Biochemist: The target is the Mutator protein MutT4, possibly one domain of it, with this sequence: MIREGEERRVYILGYIEELRKVVGTRPLILVGSAIIILNDNQEVLLQYRSDTYDWGVPGGAMELGETTEETARRELFEETGLNAKIMQFIGVLSGKEVYFQYPNGDEIFNVIHLYQGHHVSGELRLDHEGLQLQYFPVDKLPNLNKTTEKILQKFLYALTE
The starting binder, a small designed protein, is: SDGDGRISREEVDRMAEHMDPFDRRLFLFFFKAYLKRHGAEDSVDREEFMESFRRLLRLVHGDRGEEEEEQ

Structure prediction before any mutation:
């Protein structure tokens, strides 16, 4: 298992961990993707994060050489077991609203490429940590991390256009 | 109708005509999702639906993330 707590948004082959050895806790710009999956009842798939004790959408940081869509597909499968035939690009979240400081002092500013997955296949499964996955009605959301709140606001706004 | 404490599809359409375009589209979208979730054919409980829609509006407009929570 990757050491927990230091790279909450990234589970990769040590890219971020190696970079932190050079820059310490200084702010990094991390590029990644997040994925909205809705079921037939328009409920959103959320994942319980045992390291932060809140719910969020599937997603994570880009690995070297990936496109943002490839990142979305990889993270969706790794975290949920699902695949989506179509990845619809919704937009980008960036700036102060996607700032986070981890308890160990590491600072990040995310650049999040938001996708909605369509024509979903596969079987929901927990990853290595036994994380919970559940669909929630958009009017009865659980305790969300702040980034996911912004993601869902952006998604719901885009949905009405 | 109001007389039975429910909102029908027809009443939802009338209510939506009085909303600005953004809220109208969200309202109509949410009504359809709410019907499916509750297994209803053409109507939902008025009080429950409207309270749920108000919660959704607060999320979309960001009020719950920046103001004191009612919770």
């Amino acid at each position: 298992m990757i050491r927990e707590g230091e790279e909450r948004r990234v589970y990769i082959l040590g890219y971020i961990e190696e970079l932190r050895k050079v820059v310490g806790t200084r702010p990094l710009i991390l590029v990644g993707s997040a994925i909205i999956i809705l079921n037939d009842n328009q409920e959103v798939l959320l994942q319980y994060r045992s390291d932060t004790y809140d719910w969020g959408v599937p997603g994570g940081a880009m690995e070297l050489g990936e496109t943002t869509e490839e990142t979305a597909r990889r993270e969706l499968f790794e975290e949920t077991g699902l695949n989506a035939k179509i990845m619809q690009f919704i937009g980008v979240l960036s700036g102060k609203e996607v700032y986070f400081q981890y308890p160990n002092g590491d600072e990040i500013f995310n650049v999040i490429h938001l996708y909605q997955g369509h024509h979903v296949s596969g079987e929901l499964r927990l990853d290595h940590e036994g994380l919970q996955l559940q669909y929630f009605p958009v009017d009865k959301l659980p305790n969300l991390n702040k980034t996911t709140e912004k993601i869902l606001q952006k998604f719901l706004y885009a949905l009405t256009e | 109708s109001d007389g039975d404490g429910r909102i029908s599809r027809e009443e939802v359409d009338r209510m939506a005509e009085h909303m600005d375009p953004f809220d109208r589209r969200l309202f109509l979208f949410f009504f359809k999702a709410y019907l499916k979730r509750h297994g209803a054919e053409d109507s939902v409980d008025r009080e429950e639906f409207m309270e749920s829609f108000r919660r959704l509006l607060r999320l979309v407009h960001g009020d719950r993330g920046e103001e004191e929570e009612e919770q």
Every structure and every verdict here is a model's computed view of the interface, not a laboratory measurement. The first swap is L59Q, on the binder's helix 3. Is it predicted to be beneficial, detrimental, or neutral?

Structural biologist: Detrimental, by a plain margin, so the starting design remains the incumbent. L59 packs against the target's Q153 and L156, and its backbone hydrogen-bonds to Q153. With Q59, the model no longer settles on a trustworthy placement. A likely reason is that a polar amide is a poor replacement for a greasy side chain beside L156.

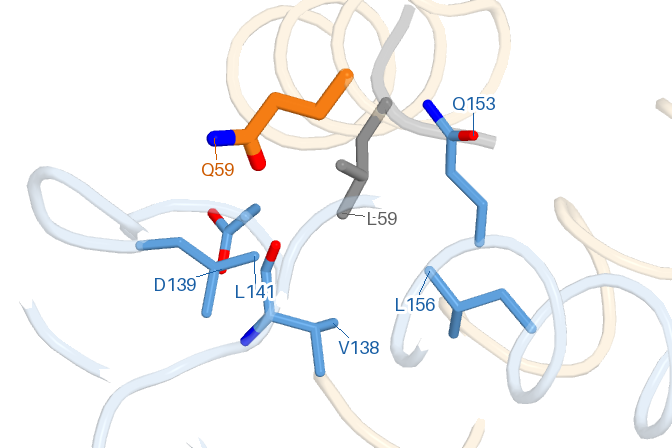
L59Q, with the old side chain in gray, the new one in orange and the target's V138, D139, L141, Q153 and L156 in blue. Here and below, any dashes link polar atoms that lie close in one sampled model; some don't hold up in repeat predictions, and the text doesn't count them.

Biochemist: Next is R37E, on helix 2 of that same incumbent. Could it weaken the predicted interaction?

Structural biologist: Yes, it likely weakens it, and by a large margin; the incumbent stays. The binder's R37 packs on the target's P137 and forms a salt bridge with D139, though it also sits near the like-charged K140. E37 leaves no reliable pose to read. The swap puts a negative charge where the partner is D139, so repulsion probably replaces attraction.

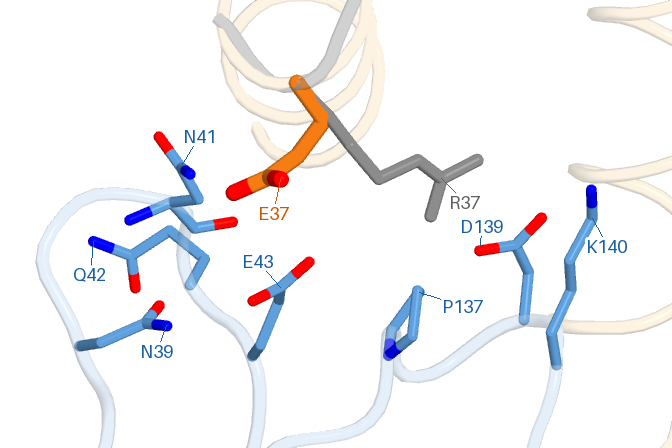
R37E laid onto the earlier design's pose, with the target's N39, N41, Q42, E43, P137, D139 and K140.

Biochemist: Now two swaps together: F29L on helix 2 and L56A on helix 3. Is the pair predicted to be favourable for binding?

Structural biologist: No, unfavourable, and strongly so. The incumbent is unchanged. F29 lies against the target's Q42 and L159, while L56 packs on V138 and L156. The model gives the double variant no dependable placement. Both swaps trim hydrophobic bulk, which may cost packing, but this design cannot say which one does the harm.

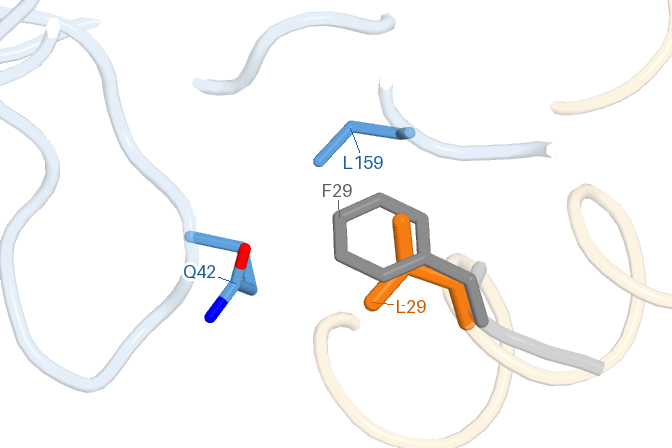
F29L from the double swap, with the target's Q42 and L159.

Biochemist: Take S52K on helix 3, again from the incumbent. Beneficial, detrimental, or neutral?

Structural biologist: Detrimental, with a large predicted loss, so it is not carried forward. S52 is a small polar residue that packs on the target's D139 and hydrogen-bonds to it. K52 yields no pose the model trusts. Lysine's positive charge ought to suit D139, so the contacts leave this result unexplained.

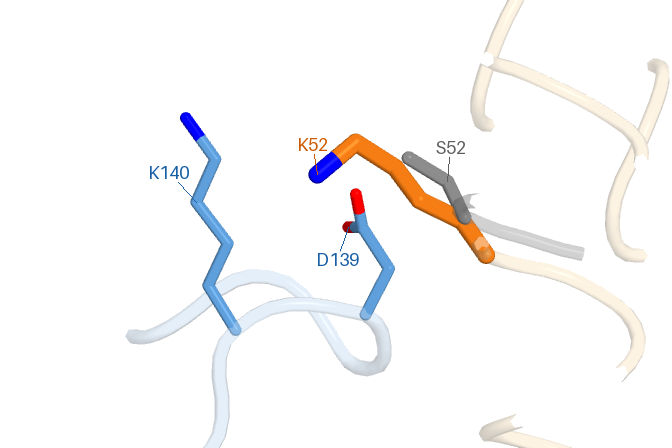
S52K, with the target's D139 and K140.

Biochemist: Another pair, both on helix 2: L26I and F30L. Could they weaken the predicted interaction?

Structural biologist: Unlikely; it should stay similar, and the incumbent holds. L26 only grazes the target's T160, whereas I26 packs on L156. F30 packs on V138 and D139; L30 keeps only D139. Elsewhere, F22 loses T160, R55 loses its salt bridge with D139, and L59 loses L156. The new hydrophobic contact may offset those losses, but the two swaps can't be separated.

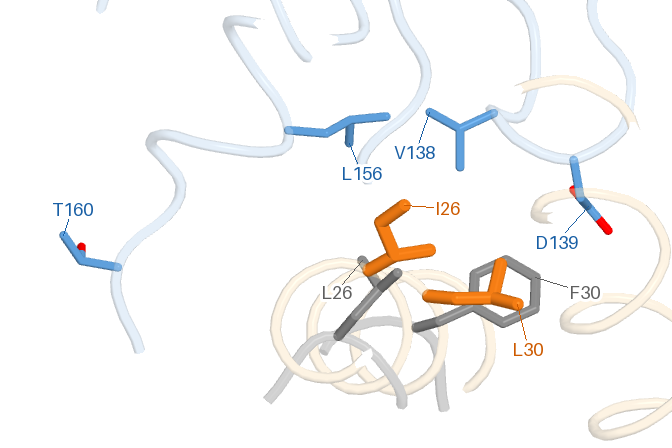
L26I and F30L, with the target's V138, D139, L156 and T160.

Biochemist: Then F22L on helix 2 with L56F on helix 3. Is that pair favourable for predicted binding?

Structural biologist: Neutral, neither favourable nor harmful, so the incumbent stays. L22 keeps F22's packing on the target's Y157 and T160, and F56 keeps L56's packing on V138 and L156. The binder's H61 also picks up a hydrogen bond to Y157. Each swap trades one hydrophobic side chain for another, which probably explains why so little changes.

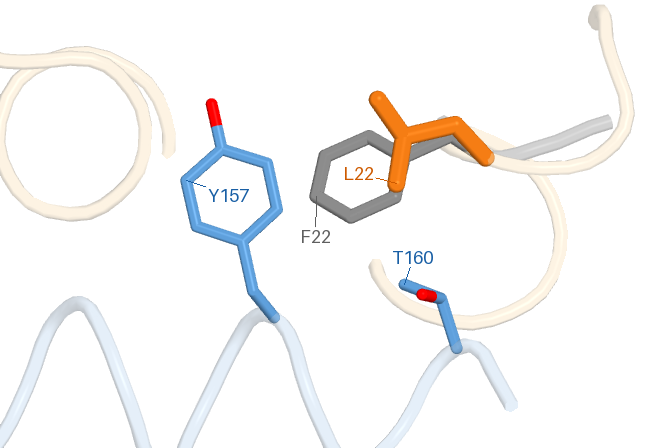
F22L from the double swap, with the target's Y157 and T160.

Biochemist: G62I is in the loop after helix 3. Beneficial, detrimental, or neutral?

Structural biologist: Neutral in the prediction; the incumbent is kept. G62 is at the fringe, just brushing the target's Q153, and I62 finds no lasting contact of its own. Nearby, L26 gains packing on L156 while L59 loses it. The added greasy surface seems to go unused.

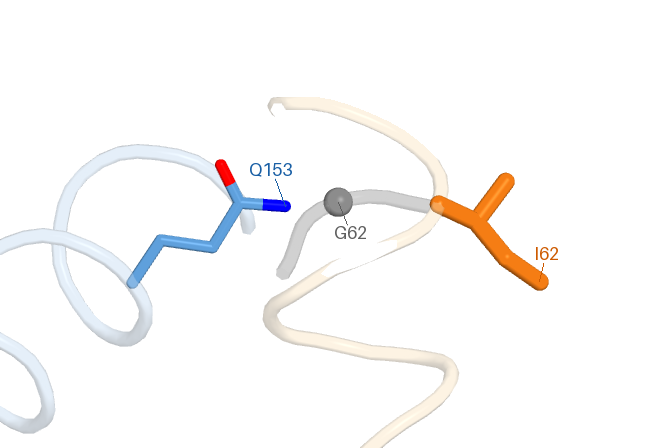
G62I, with the target's Q153.

Biochemist: Two swaps again: A33G on helix 2 and V60A on helix 3. Could they weaken the predicted interaction?

Structural biologist: Unlikely; it should strengthen it, by a plain margin, and this design becomes the incumbent. A33 packs on the target's Q42, while G33 hydrogen-bonds to Q42 through its backbone. A60 still packs on L156, as V60 does. Elsewhere, L26 gains L156, F29 gains a backbone hydrogen bond to Q42, and R37's side chain gains one to the backbone of N41. Smaller residues may allow a closer fit, though neither swap can claim the credit alone.

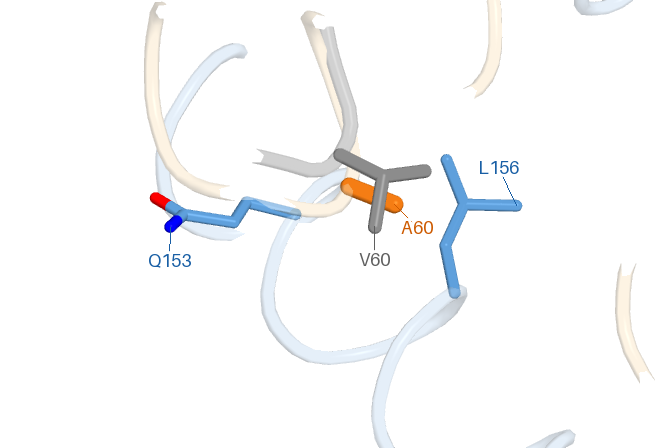
V60A from the double swap, with the target's Q153 and L156.

Biochemist: On that new incumbent, try L56Q on helix 3 with G62E in the loop. Is the pair favourable for predicted binding?

Structural biologist: No, unfavourable, by a large margin; the A33G and V60A design stays in place. L56 packs on the target's V138 and L156, and G62 hardly reaches Q153. With both swaps, the model loses confidence in where the binder sits. Putting a polar Q56 against hydrophobic neighbours is a plausible cause, but G62E may contribute.

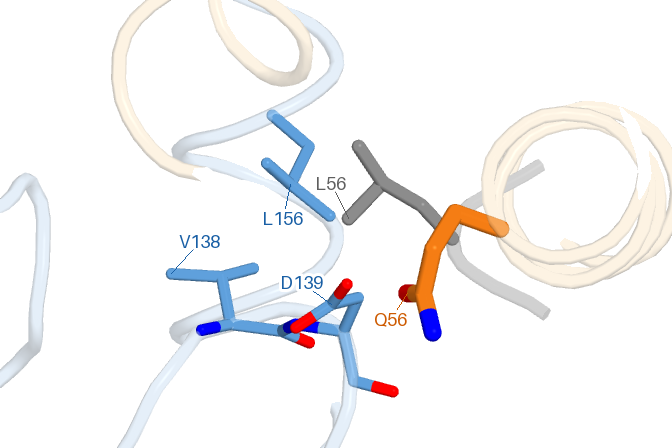
L56Q from the double swap, with the target's V138, D139 and L156.

Biochemist: Back to position 59 on helix 3, this time with L59F. Beneficial, detrimental, or neutral?

Structural biologist: Beneficial, with a large predicted gain, and it becomes the incumbent. L59 here packs only on the target's L156. F59 reaches L141, L144, E149, L152, Q153 and L156, and its backbone hydrogen-bonds to Q153. There are costs: F22 loses T160, R25 loses its bond to T160's backbone, and F29 loses its backbone bond to Q42. The larger aromatic ring probably fills a greasy pocket that leucine leaves partly empty.

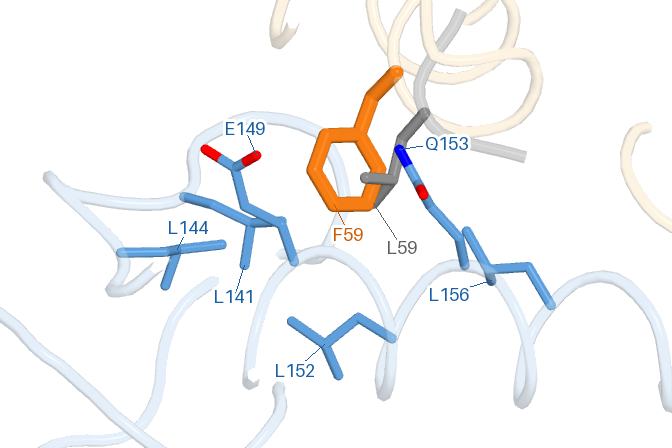
L59F, with the target's L141, L144, E149, L152, Q153 and L156.

Biochemist: With F59 in place, consider F30P on helix 2. Could it weaken the predicted interaction?

Structural biologist: Yes, it likely weakens it, and severely, so the F59 design remains the incumbent. F30 packs on the target's V138 and D139; P30 holds no steady contact. R55 gains packing on K140 and L56 on L156, without rescuing the design. Proline is generally disruptive within a helix, which may matter more than the lost contacts.

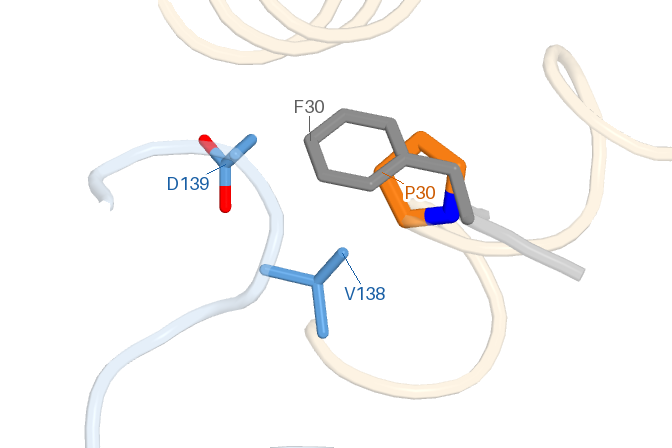
F30P, with the target's V138 and D139.

Biochemist: Position 52 on helix 3 returns, now as S52R. Is it favourable for predicted binding?

Structural biologist: Neutral, neither favourable nor harmful; the incumbent keeps S52. S52 packs on the target's D139 and hydrogen-bonds to it. R52 forms a salt bridge with D139, bonds to its backbone and also packs on K140. A60 gains L156, but R55 loses both its salt bridge and its hydrogen bond to D139. One arginine seems to take over the other's job. Why K52 fares so much worse remains unclear.

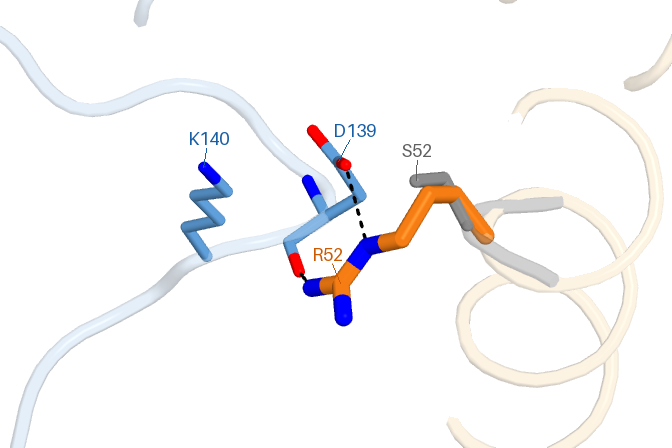
S52R, with the target's D139 and K140.

Biochemist: Next is F30N, on helix 2. Beneficial, detrimental, or neutral?

Structural biologist: Beneficial, by a plain predicted margin, and it becomes the incumbent. F30 packs on the target's V138 and D139, while N30 merely skims Q42 and D139. The gains come from F29, which now packs on F155 and L156 and recovers its backbone bond to Q42. L56 loses V138. The bulk at position 30 appears expendable, and a smaller polar residue may let F29 settle better.

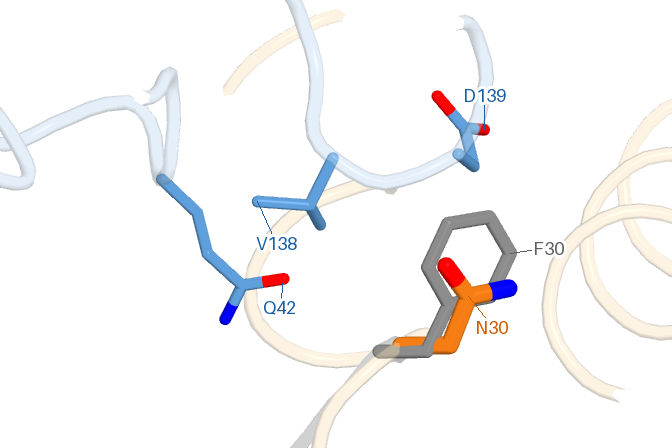
F30N, with the target's Q42, V138 and D139.

Biochemist: From the N30 design, D63Y changes the loop after helix 3. Could it weaken the predicted interaction?

Structural biologist: Unlikely; it should stay similar, and the incumbent is unchanged. Neither D63 nor Y63 makes a steady contact with the target. L56 loses its packing on D139, apparently at little cost. An aromatic ring can't add much where it has nothing to pack against.

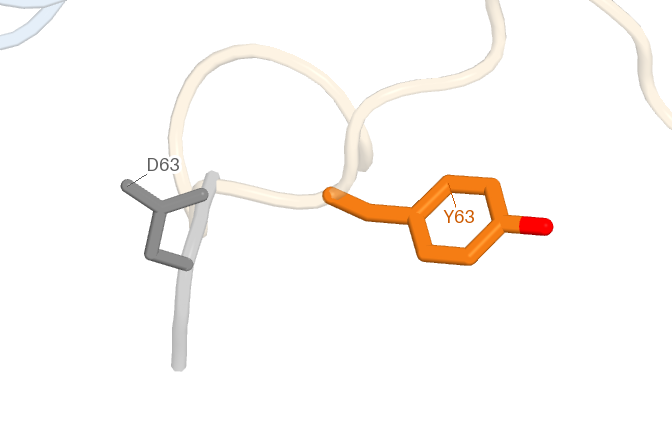
D63Y, with the old binder laid onto the new pose and no target residue close enough to be drawn.

Biochemist: Now R37K on helix 2 together with S52D on helix 3. Is the pair favourable for predicted binding?

Structural biologist: No, unfavourable, by a large margin; the incumbent stays. R37 packs on the target's N41, E43 and P137, bonds to the backbones of N41 and Q42, and forms a salt bridge with D139. K37 only grazes P137. D52 pairs with K140 but places like charge beside D139, where S52 offers a hydrogen bond. F29 also loses F155, L156 and its bond to Q42, although G33 gains a backbone bond there and L56 regains V138. Lost arginine contacts and new repulsion may both contribute; the pair doesn't separate them.

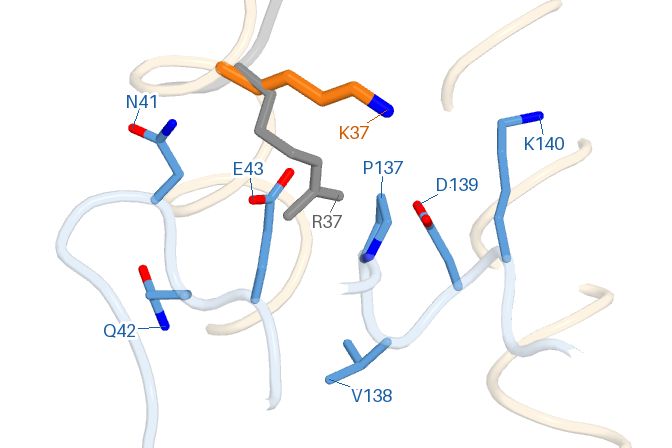
R37K from the double swap, with the target's N41, Q42, E43, P137, V138, D139 and K140.

Biochemist: And R37F alone, on the same incumbent: beneficial, detrimental, or neutral?

Structural biologist: Detrimental, with a large predicted loss, so the N30 design remains the incumbent. F37 barely meets the target's N41 and E43, and the salt bridge and backbone bonds of R37 are gone. F29 loses F155 and L156, while R55 packs on K140 and L56 on V138. An uncharged ring can't replace arginine's charge and hydrogen bonding, which likely explains the drop.

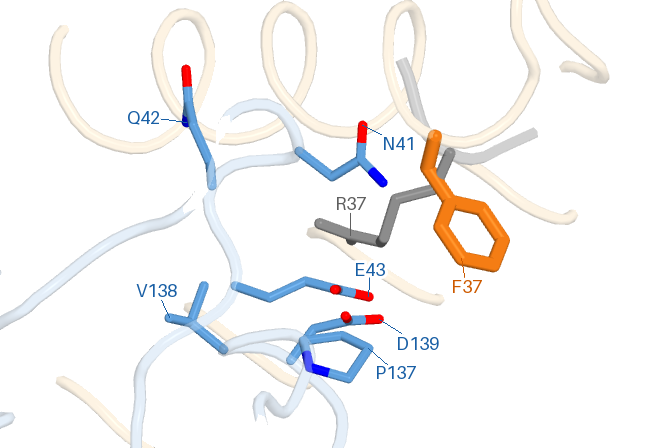
R37F, with the target's N41, Q42, E43, P137, V138 and D139.

Biochemist: Which design stands as the overall best?

Structural biologist: The one carrying A33G, V60A, L59F and F30N, predicted to be far better than the start: SDGDGRISREEVDRMAEHMDPFDRRLFLFNFKGYLKRHGAEDSVDREEFMESFRRLLRFAHGDRGEEEEEQ

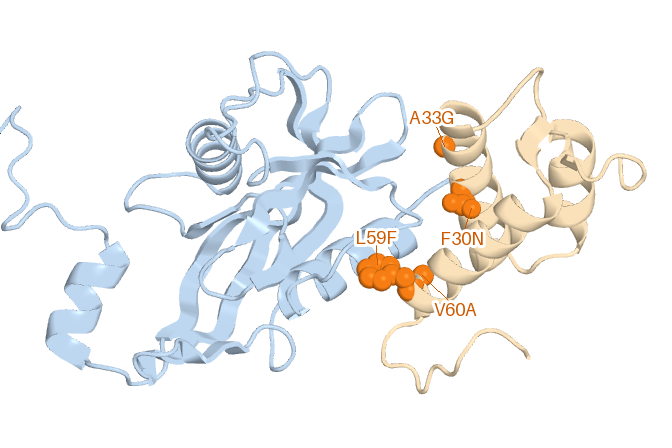
The whole final complex, with the target in pale blue, the binder in pale orange and the side chains that differ from the start as orange spheres.

Biochemist: What does this target want from a binder, then?

Structural biologist: The predictions favor a large aromatic at position 59, set among the target's L141, L144, L152 and L156; leucine does less there, and glutamine is worse still. They favor arginine at 37, facing D139 and the N41 and Q42 backbones. Glutamate and phenylalanine both fail there, and lysine looks doubtful, though it was tried only alongside S52D.

Hydrophobic side chains suit 22, 29 and 56. Leucine or phenylalanine seems workable at 22 and 56, while trimming 29 and 56 together, or making 56 polar alongside G62E, goes badly. Small residues at 33 and 60 help as a pair. Position 30 prefers asparagine to phenylalanine and should avoid proline. At 52, serine or arginine is tolerated near D139, but lysine is not, and aspartate is suspect. R55 also reaches D139 and K36 the backbone of D40, but neither was varied, so their importance is untested. Loop positions 62 and 63 offer little: isoleucine at 62 and tyrosine at 63 change almost nothing.